Student: This site on a ketosteroid isomerase-like protein from Actinomycetota mixes acidic side chains with aromatic rings and a proline. How should an 83-residue minibinder handle charge so close to greasy surface?

The target: MNPDRPALAPAVTTYFALMEGPDKLRVIDVFTPDAVVVDDGRTYRGRDAVRTWLTGAASEFTTTSTRLSAEQAGTTATVVVLLEGDFPGGRVELTHTFELGPDGLVRALSISA

The starting binder: SRERLERIYREGLEWVMEELRKFGPGAFEDYSVEQIGALSPESFLEFLEEAIREARRNGSLSSASIAILESIASRLRRALAEQ

Folding the sequences together gives this model.
């Protein structure tokens, strides 16, 4: 254990664990009721909109993903995910920025390349 | 390189053509695979950029898919600029 390095907030760890599993809609539970997701400039506000976003979040092209980096600074977590596939270049990085509320749930998530 | 441009262009074009066959016409209803396959490198870049703008505007592709298309366009754009 490295006590001088901040750990990722549990909601962020849970987010990725659930997104990798069969029950992706359970991810809604790591978000506050009024959470905002901004994905490639599209805004989804509140649980109904975030649930809709979750149903379309996966790439239409075949890819695999791995976490390249993860940093926690106060209530902000920044996680870079690598997508790999048979497309030219074969690699794309997506930066996830999580903002946590006082209850430890995700209030905002921004995703961009 | 001319050879590097040709390779990047060909790889991108062939991958897009194959994915459009699998993905269907969708946002590209007015284009055939044959029409896309005939594009010059410059016209193919313009096609990719327009496809990305359309997908963003109408929500037809996930952001992950858009990022993949942007990566392909960026590689081609850089190769063209090196000419």
């Amino acid at each position: 254990m490295n006590p001088d390095r901040p750990a990722l907030a549990p909601a962020v760890t849970t987010y990725f664990a659930l997104m990798e599993g069969p029950d992706k809609l359970r991810v809604i539970d790591v978000f506050t009721p009024d959470a905002v997701v901004v994905d490639d400039g599209r805004t989804y506000r509140g649980r109904d909109a975030v649930r809709t976003w979750l149903t379309g979040a996966a790439s239409e092209f075949t890819t695999t993903s791995t976490r390249l980096s993860a940093e926690q600074a106060g209530t902000t977590a920044t996680v870079v995910v690598l997508l790999e596939g048979d497309f030219p270049g074969g690699r794309v990085e997506l930066t996830h920025t999580f903002e946590l509320g006082p209850d430890g749930l995700v209030r905002a998530l921004s995703i961009s390349a | 390189s001319r050879e590097r441009l040709e390779r990047i262009y060909r790889e991108g074009l062939e991958w897009v053509m194959e994915e459009l066959r699998k993905f269907g016409p969708g946002a590209f209803e007015d284009y055939s695979v044959e029409q896309i396959g005939a594009l010059s490198p410059e016209s193919f870049l313009e096609f990719l950029e327009e496809a990305i703008r359309e997908a963003r505007r109408n929500g037809s592709l996930s952001s992950a898919s858009i990022a993949i298309l942007e990566s392909i366009a960026s590689r081609l754009r850089r190769a063209l600029a090196e000419q």

Tutor: We can judge each mutant against the working design, the best binder so far. Every structure and binding effect here is computed, not measured.

Student: In the binder, Gly12 grazes target Pro88, Arg75 rests on target Pro88 and Gly89, and loop residue Ser62 hydrogen-bonds to target Ala58 and Glu60. Does Gly12Trp/Ser62Thr/Arg75Leu hold on as well as before?

Tutor: No, its predicted hold is far weaker. Thr62 keeps bonding to target Glu60 but not Ala58, and binder Trp15 loses its bond to target Asp86 and its contact with Pro88. Bulky Trp12, now against that proline, may crowd it.

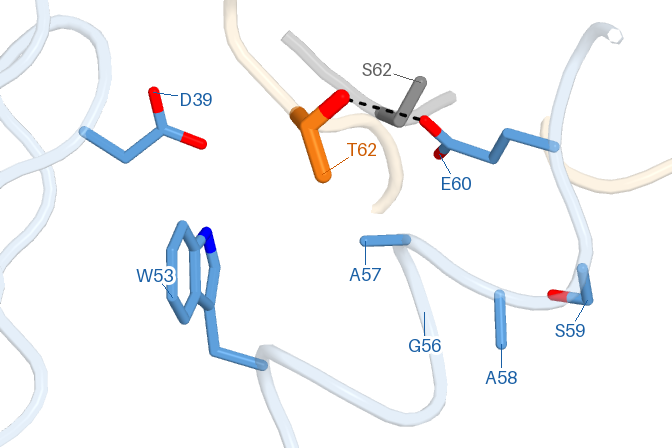
Ser62Thr beside target Ala57, Ala58 and Glu60, with the old side chain gray, the new one orange and target residues blue. The close-ups each come from a single predicted structure, whose polar contacts are dashed; the discussion ignores those that don't recur across predictions.

Student: Binder Ser63 hydrogen-bonds to target Asp39, while Ala55 and Ile66 skim target Arg42. Should Ala55Glu/Ser63Tyr/Ile66Ser bind worse than the working design?

Tutor: Yes, far worse in prediction, with no reliable pose. Tyrosine may be too large for position 63, though any of the swaps could be responsible.

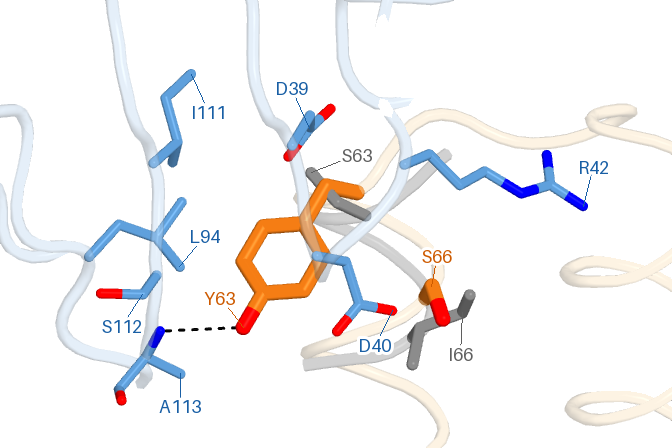
Ser63Tyr and Ile66Ser near target Asp39, Asp40 and Arg42.

Student: Binder Gly59 brushes target Arg42, while Ala64 and Leu69 meet target Ser59 and Phe61, respectively. Does Gly59Pro/Ala64Ser/Leu69Ala bind more tightly?

Tutor: No, predicted binding is far weaker, and its placement is uncertain. Proline may distort the loop, while the other swaps remove nonpolar surface.

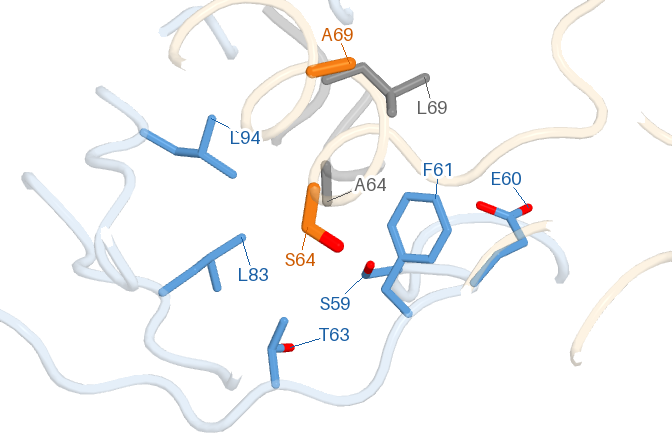
Ala64Ser and Leu69Ala, laid onto the earlier design's pose, near target Ser59 and Phe61.

Student: Ala64Ile enlarges the helix 4 residue touching target Ser59. Should I worry about binding?

Tutor: No, it is predicted to improve. Ile64 reaches target Phe61 and Leu83, probably burying more greasy surface, and the backbone of binder Gly59 and Ser60 gains hydrogen bonds to target Arg42. This becomes the working design.

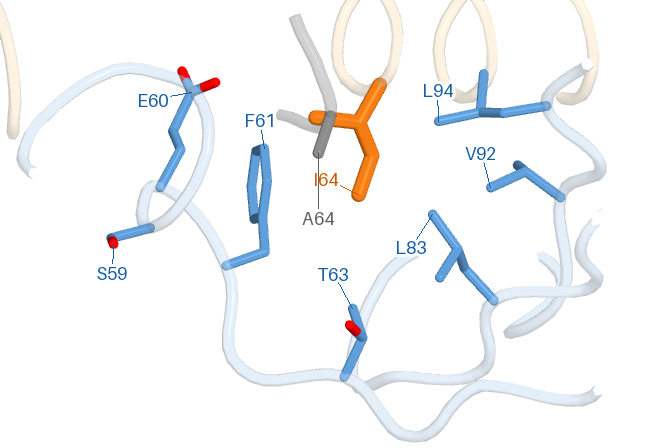
Ala64Ile among target Ser59, Phe61 and Leu83.

Student: Binder Trp15, in helix 1, covers target Phe61, Phe87 and Pro88; binder Ser65 hydrogen-bonds to target Glu60. Characterise the outcome of Trp15Phe/Ser65Val.

Tutor: Improved predicted binding, so both swaps stay. Both new side chains lie against target Phe61, and binder Lys22 gains a salt bridge to target Glu60. Nonpolar neighbors plausibly suit that ring, but neither swap earns separate credit.

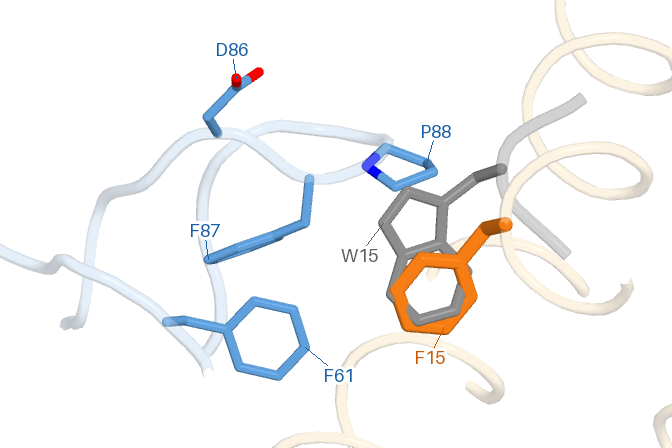
Trp15Phe beside target Phe61, Phe87 and Pro88.

Student: Binder Phe15 touches target Phe61 and Pro88, binder Ile72 shares that proline, and Ser60 bonds to target Arg42. How does binding shift, if at all, with Phe15Tyr/Ser60Thr/Ile72Phe?

Tutor: Sharply downward, as modelled. Tyr15 leaves target Phe61, Thr60 loses the backbone bond, and the Lys22 bridge disappears. Disturbing ring packing and loop together may explain the drop.

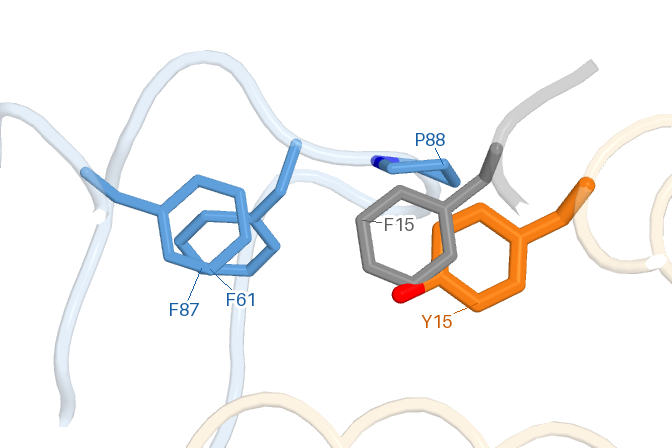
Phe15Tyr beside target Phe61, Phe87 and Pro88.

Student: Binder Glu11 and Arg75 now only graze target Pro88, while Ile66 rests on target Asp40 and Ala113. Does Glu11Val/Ile66Met/Arg75Asp hold on equally well?

Tutor: No, less well by computation. Val11 meets the proline, but Met66 only brushes target Asp40, and Asp75 makes no lasting contact. Branched isoleucine may fit better than flexible methionine.

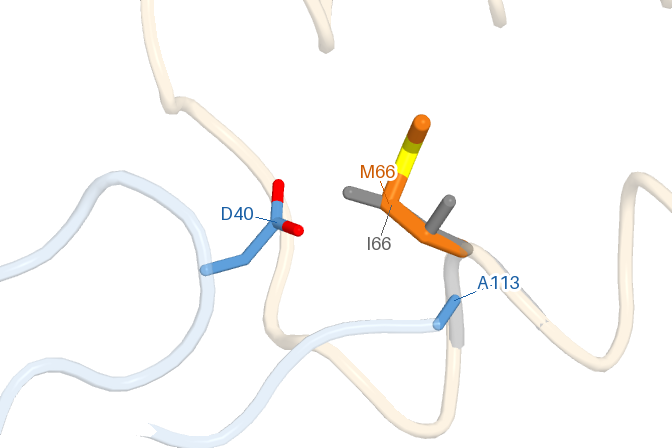
Ile66Met near target Asp40 and Ala113.

Student: Binder Leu13 lacks steady target contact, Phe23 leans on target Glu60, and Ser63 bonds to target Asp39 through both side chain and backbone. Should Leu13Lys/Phe23Lys/Ser63Ala bind worse?

Tutor: No, it is expected to bind better and becomes the working design. Lys23 forms a salt bridge with target Glu60, plausibly suiting a carboxylate better than a ring does. Ala63 keeps the backbone bond and the packing against target Ile111 and Ser112, while binder Lys13 stays clear. Their separate contributions are unknown.

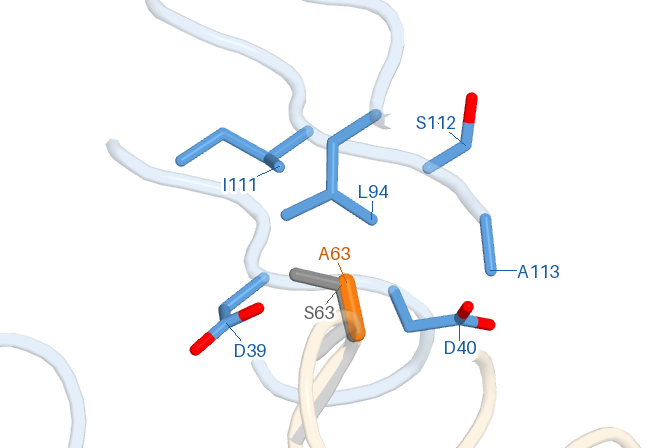
Ser63Ala near target Asp39, Ile111 and Ser112.

Student: Binder Arg77, in helix 4, has no steady target partner. Does Arg77Lys bind more tightly?

Tutor: No, predicted binding is essentially unchanged. Lysine keeps the charge and likewise finds no partner, so the working design stands.

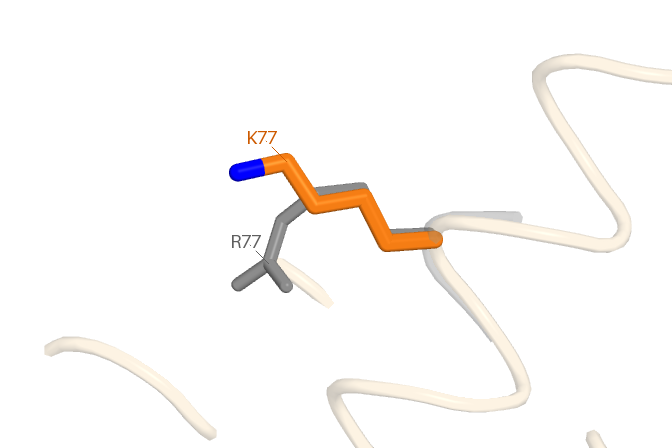
Arg77Lys, with no target residue near enough to draw.

Student: Binder Glu19 sits near the like-charged target Glu60; binder Glu6 and Ala27 are off the interface. Should Glu6Leu/Glu19Gln/Ala27Pro worry me?

Tutor: No, it seems to leave predicted binding alone. Gln19 hydrogen-bonds to target Glu60, but that apparently friendlier pairing brings no net gain, and the mutant is set aside.

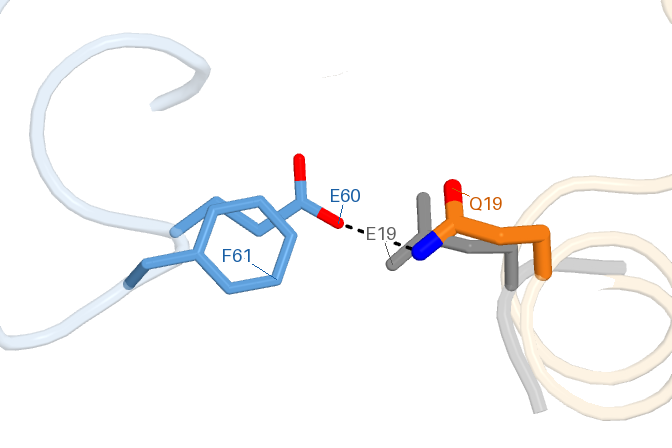
Glu19Gln beside target Glu60 and Phe61.

Student: Binder Glu11 skims target Pro88, and Asn58 in binder helix 3 makes no steady contact. Characterise Glu11Asp/Asn58Glu.

Tutor: Unchanged predicted binding, so neither swap stays. Asp11 settles against the proline, though a carboxylate probably gains little there.

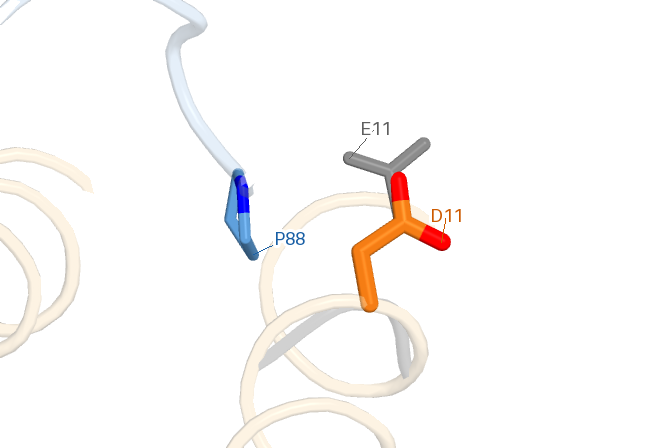
Glu11Asp beside target Pro88.

Student: Glu11Ile/Ser60Trp/Arg75Val replaces the residues grazing target Pro88 and the serine bonded to target Arg42. Does binding shift?

Tutor: The prediction shifts downward. Ile11 contacts the proline, but Val75 loses touch and Trp60 gives up the backbone bond. Threonine loses it too, suggesting that this loop needs a small residue.

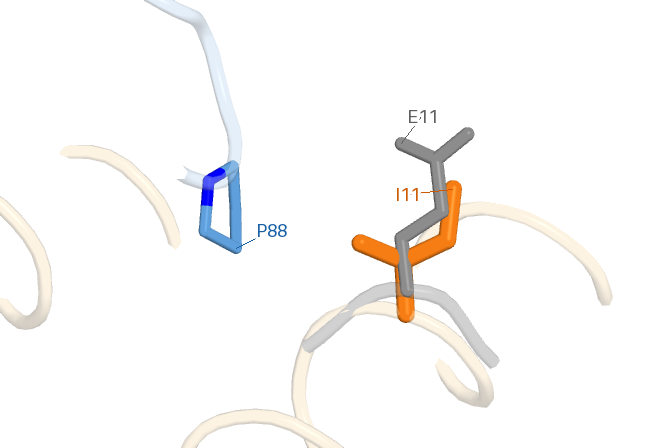
Glu11Ile beside target Pro88.

Student: Binder Glu70, in helix 4, just reaches target Ala113. Does Glu70Met hold on as well as before?

Tutor: Yes, just as well in the model. Methionine makes the same glancing contact, probably too slight to matter, and is not kept.

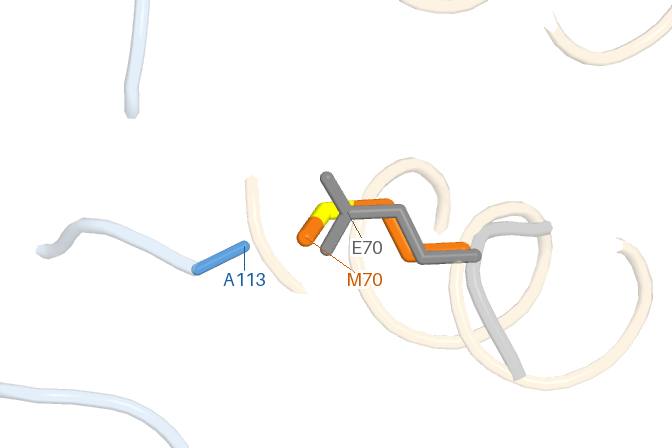
Glu70Met near target Ala113.

Student: Glu19Gln/Glu29Leu/Ser43Ala changes the acid near target Glu60 and two residues outside the interface. Should it bind worse?

Tutor: No, about the same by prediction, and it is not adopted. Gln19 bonds to target Glu60 while binder Lys22 loses its bridge there, possibly an even trade.

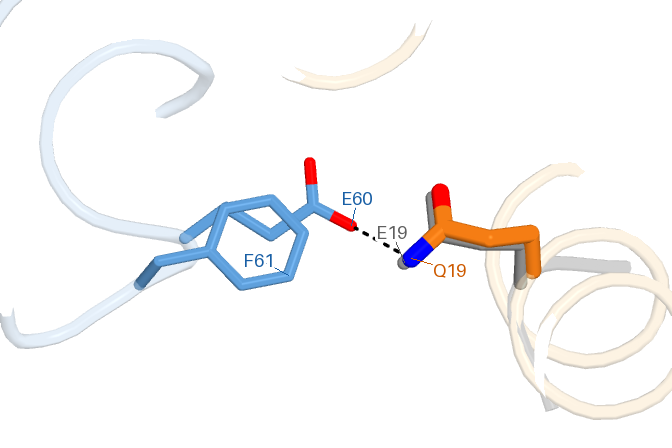
Glu19Gln with target Glu60 and Phe61.

Student: Neither Glu18 nor Asn58 of the binder steadily touches the target. Does Glu18Ala/Asn58Glu bind more tightly?

Tutor: No, computed binding is essentially level, so nothing carries forward. Binder Arg56 loses its salt bridge to target Asp40, and binder Gly59 its bond to target Arg42. The contacts don't explain why this costs so little.

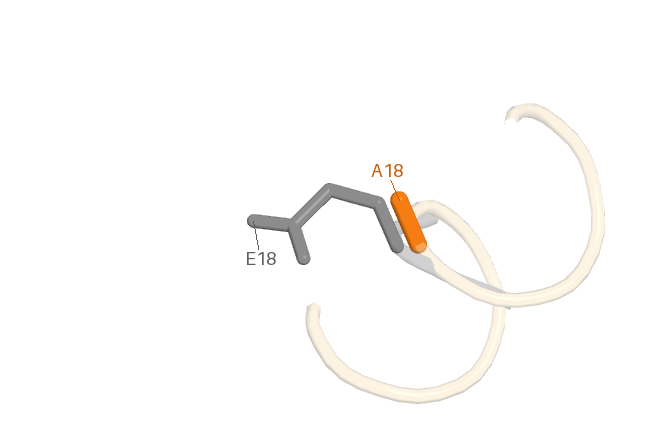
Glu18Ala, with no target residue close enough to show.

Student: Binder Phe15 now lies against target Phe61, Phe87 and Pro88, and binder Glu19 neighbors target Glu60. Might Phe15Trp/Glu19Gln wreck binding?

Tutor: No, predicted binding seems undisturbed, and the working design stands. Trp15 covers the same patch, and Gln19 touches target Phe61. Either ring apparently serves, hinting that Ser65Val matters in the earlier gain.

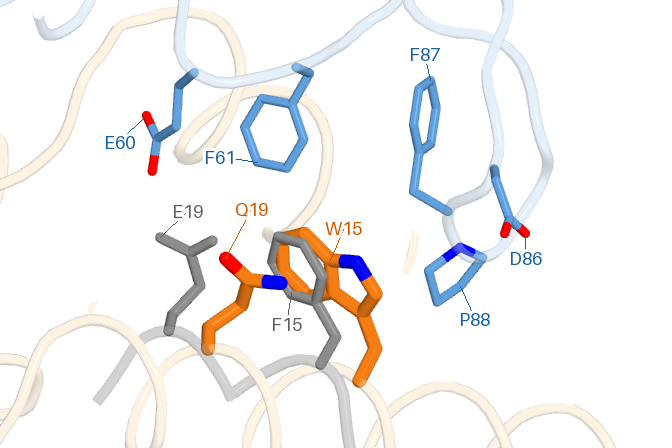
Phe15Trp and Glu19Gln near target Glu60, Phe61, Phe87 and Pro88.

Student: Glu29Leu/Asn58Glu alters a loop residue and a helix 3 residue, both off the interface. Characterise the outcome.

Tutor: Unchanged modelled binding, probably because both remain out of contact. Neither swap is kept.

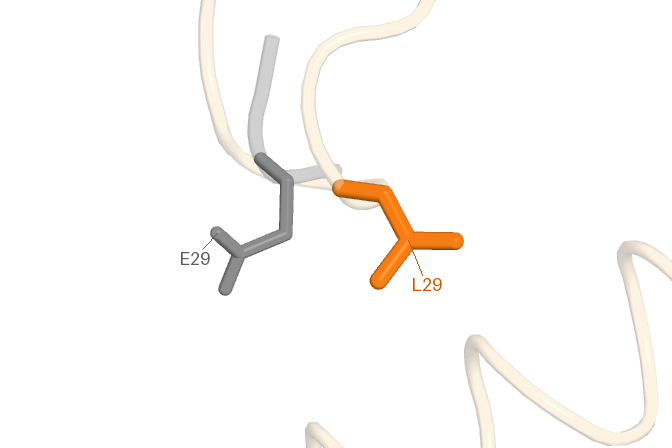
Glu29Leu, with no target residue within drawing range.

Student: Binder Lys23 pairs with target Glu60, Ser60 with target Arg42, and Val65 with target Phe61. How does binding shift, if at all, with Lys23His/Ser60Thr/Val65Arg?

Tutor: It is predicted to fall. Arg65 keeps the ring contact and bridges to target Glu60, but the bridges from binder positions 22 and 23 vanish, as does the backbone bond at 60. The new pairing probably cannot repay those losses.

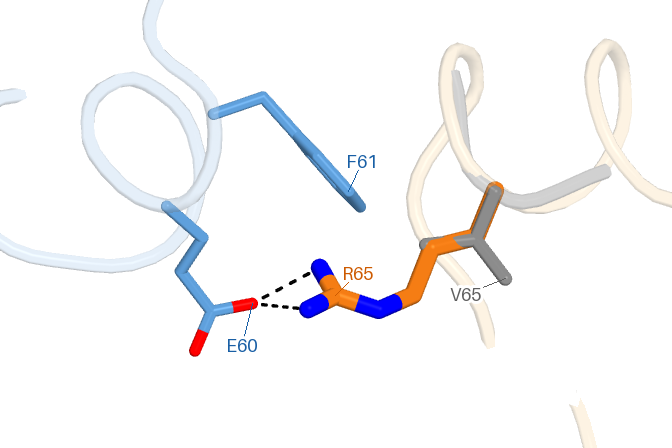
Val65Arg beside target Glu60 and Phe61.

Student: Which design comes out best overall?

Tutor: The one carrying Leu13Lys/Trp15Phe/Phe23Lys/Ser63Ala/Ala64Ile/Ser65Val. It is predicted to bind far better than the start, with a confidently modelled interface.

Its sequence: SRERLERIYREGKEFVMEELRKKGPGAFEDYSVEQIGALSPESFLEFLEEAIREARRNGSLSAIVIAILESIASRLRRALAEQ

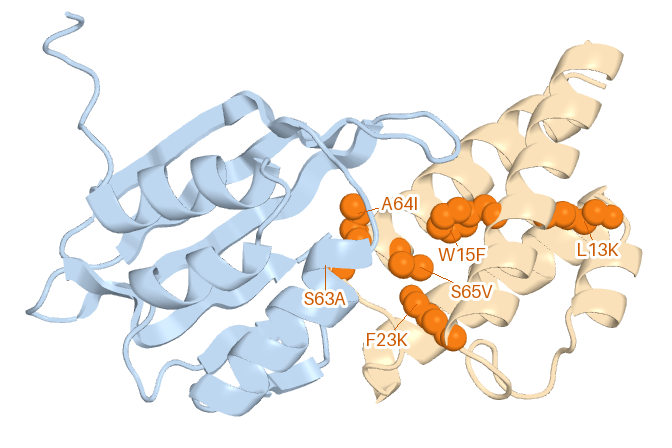
The final complex, with the target pale blue, the binder pale orange and side chains that differ from the start as orange spheres.

Student: So what does this target want from a binder?

Tutor: The predictions favor nonpolar cover for target Phe61, Phe87 and Pro88. The binder supplies it with phenylalanine or tryptophan at 15 and the aliphatic Ile64, Val65, Ile68 and Ile72; only Ala64Ile shows its benefit in isolation. They also favor lysine near target Glu60, especially at binder position 23, a small residue at 63 whose backbone bonds to target Asp39, serine at 60 whose backbone meets target Arg42, and isoleucine at 66 against target Asp40 and Ala113.

They argue against extra bulk at binder positions 12, 60 and 63, and against replacing Ile66 or Arg75, although all these warnings come from combined swaps. Changing only residues away from the interface brings no predicted gain.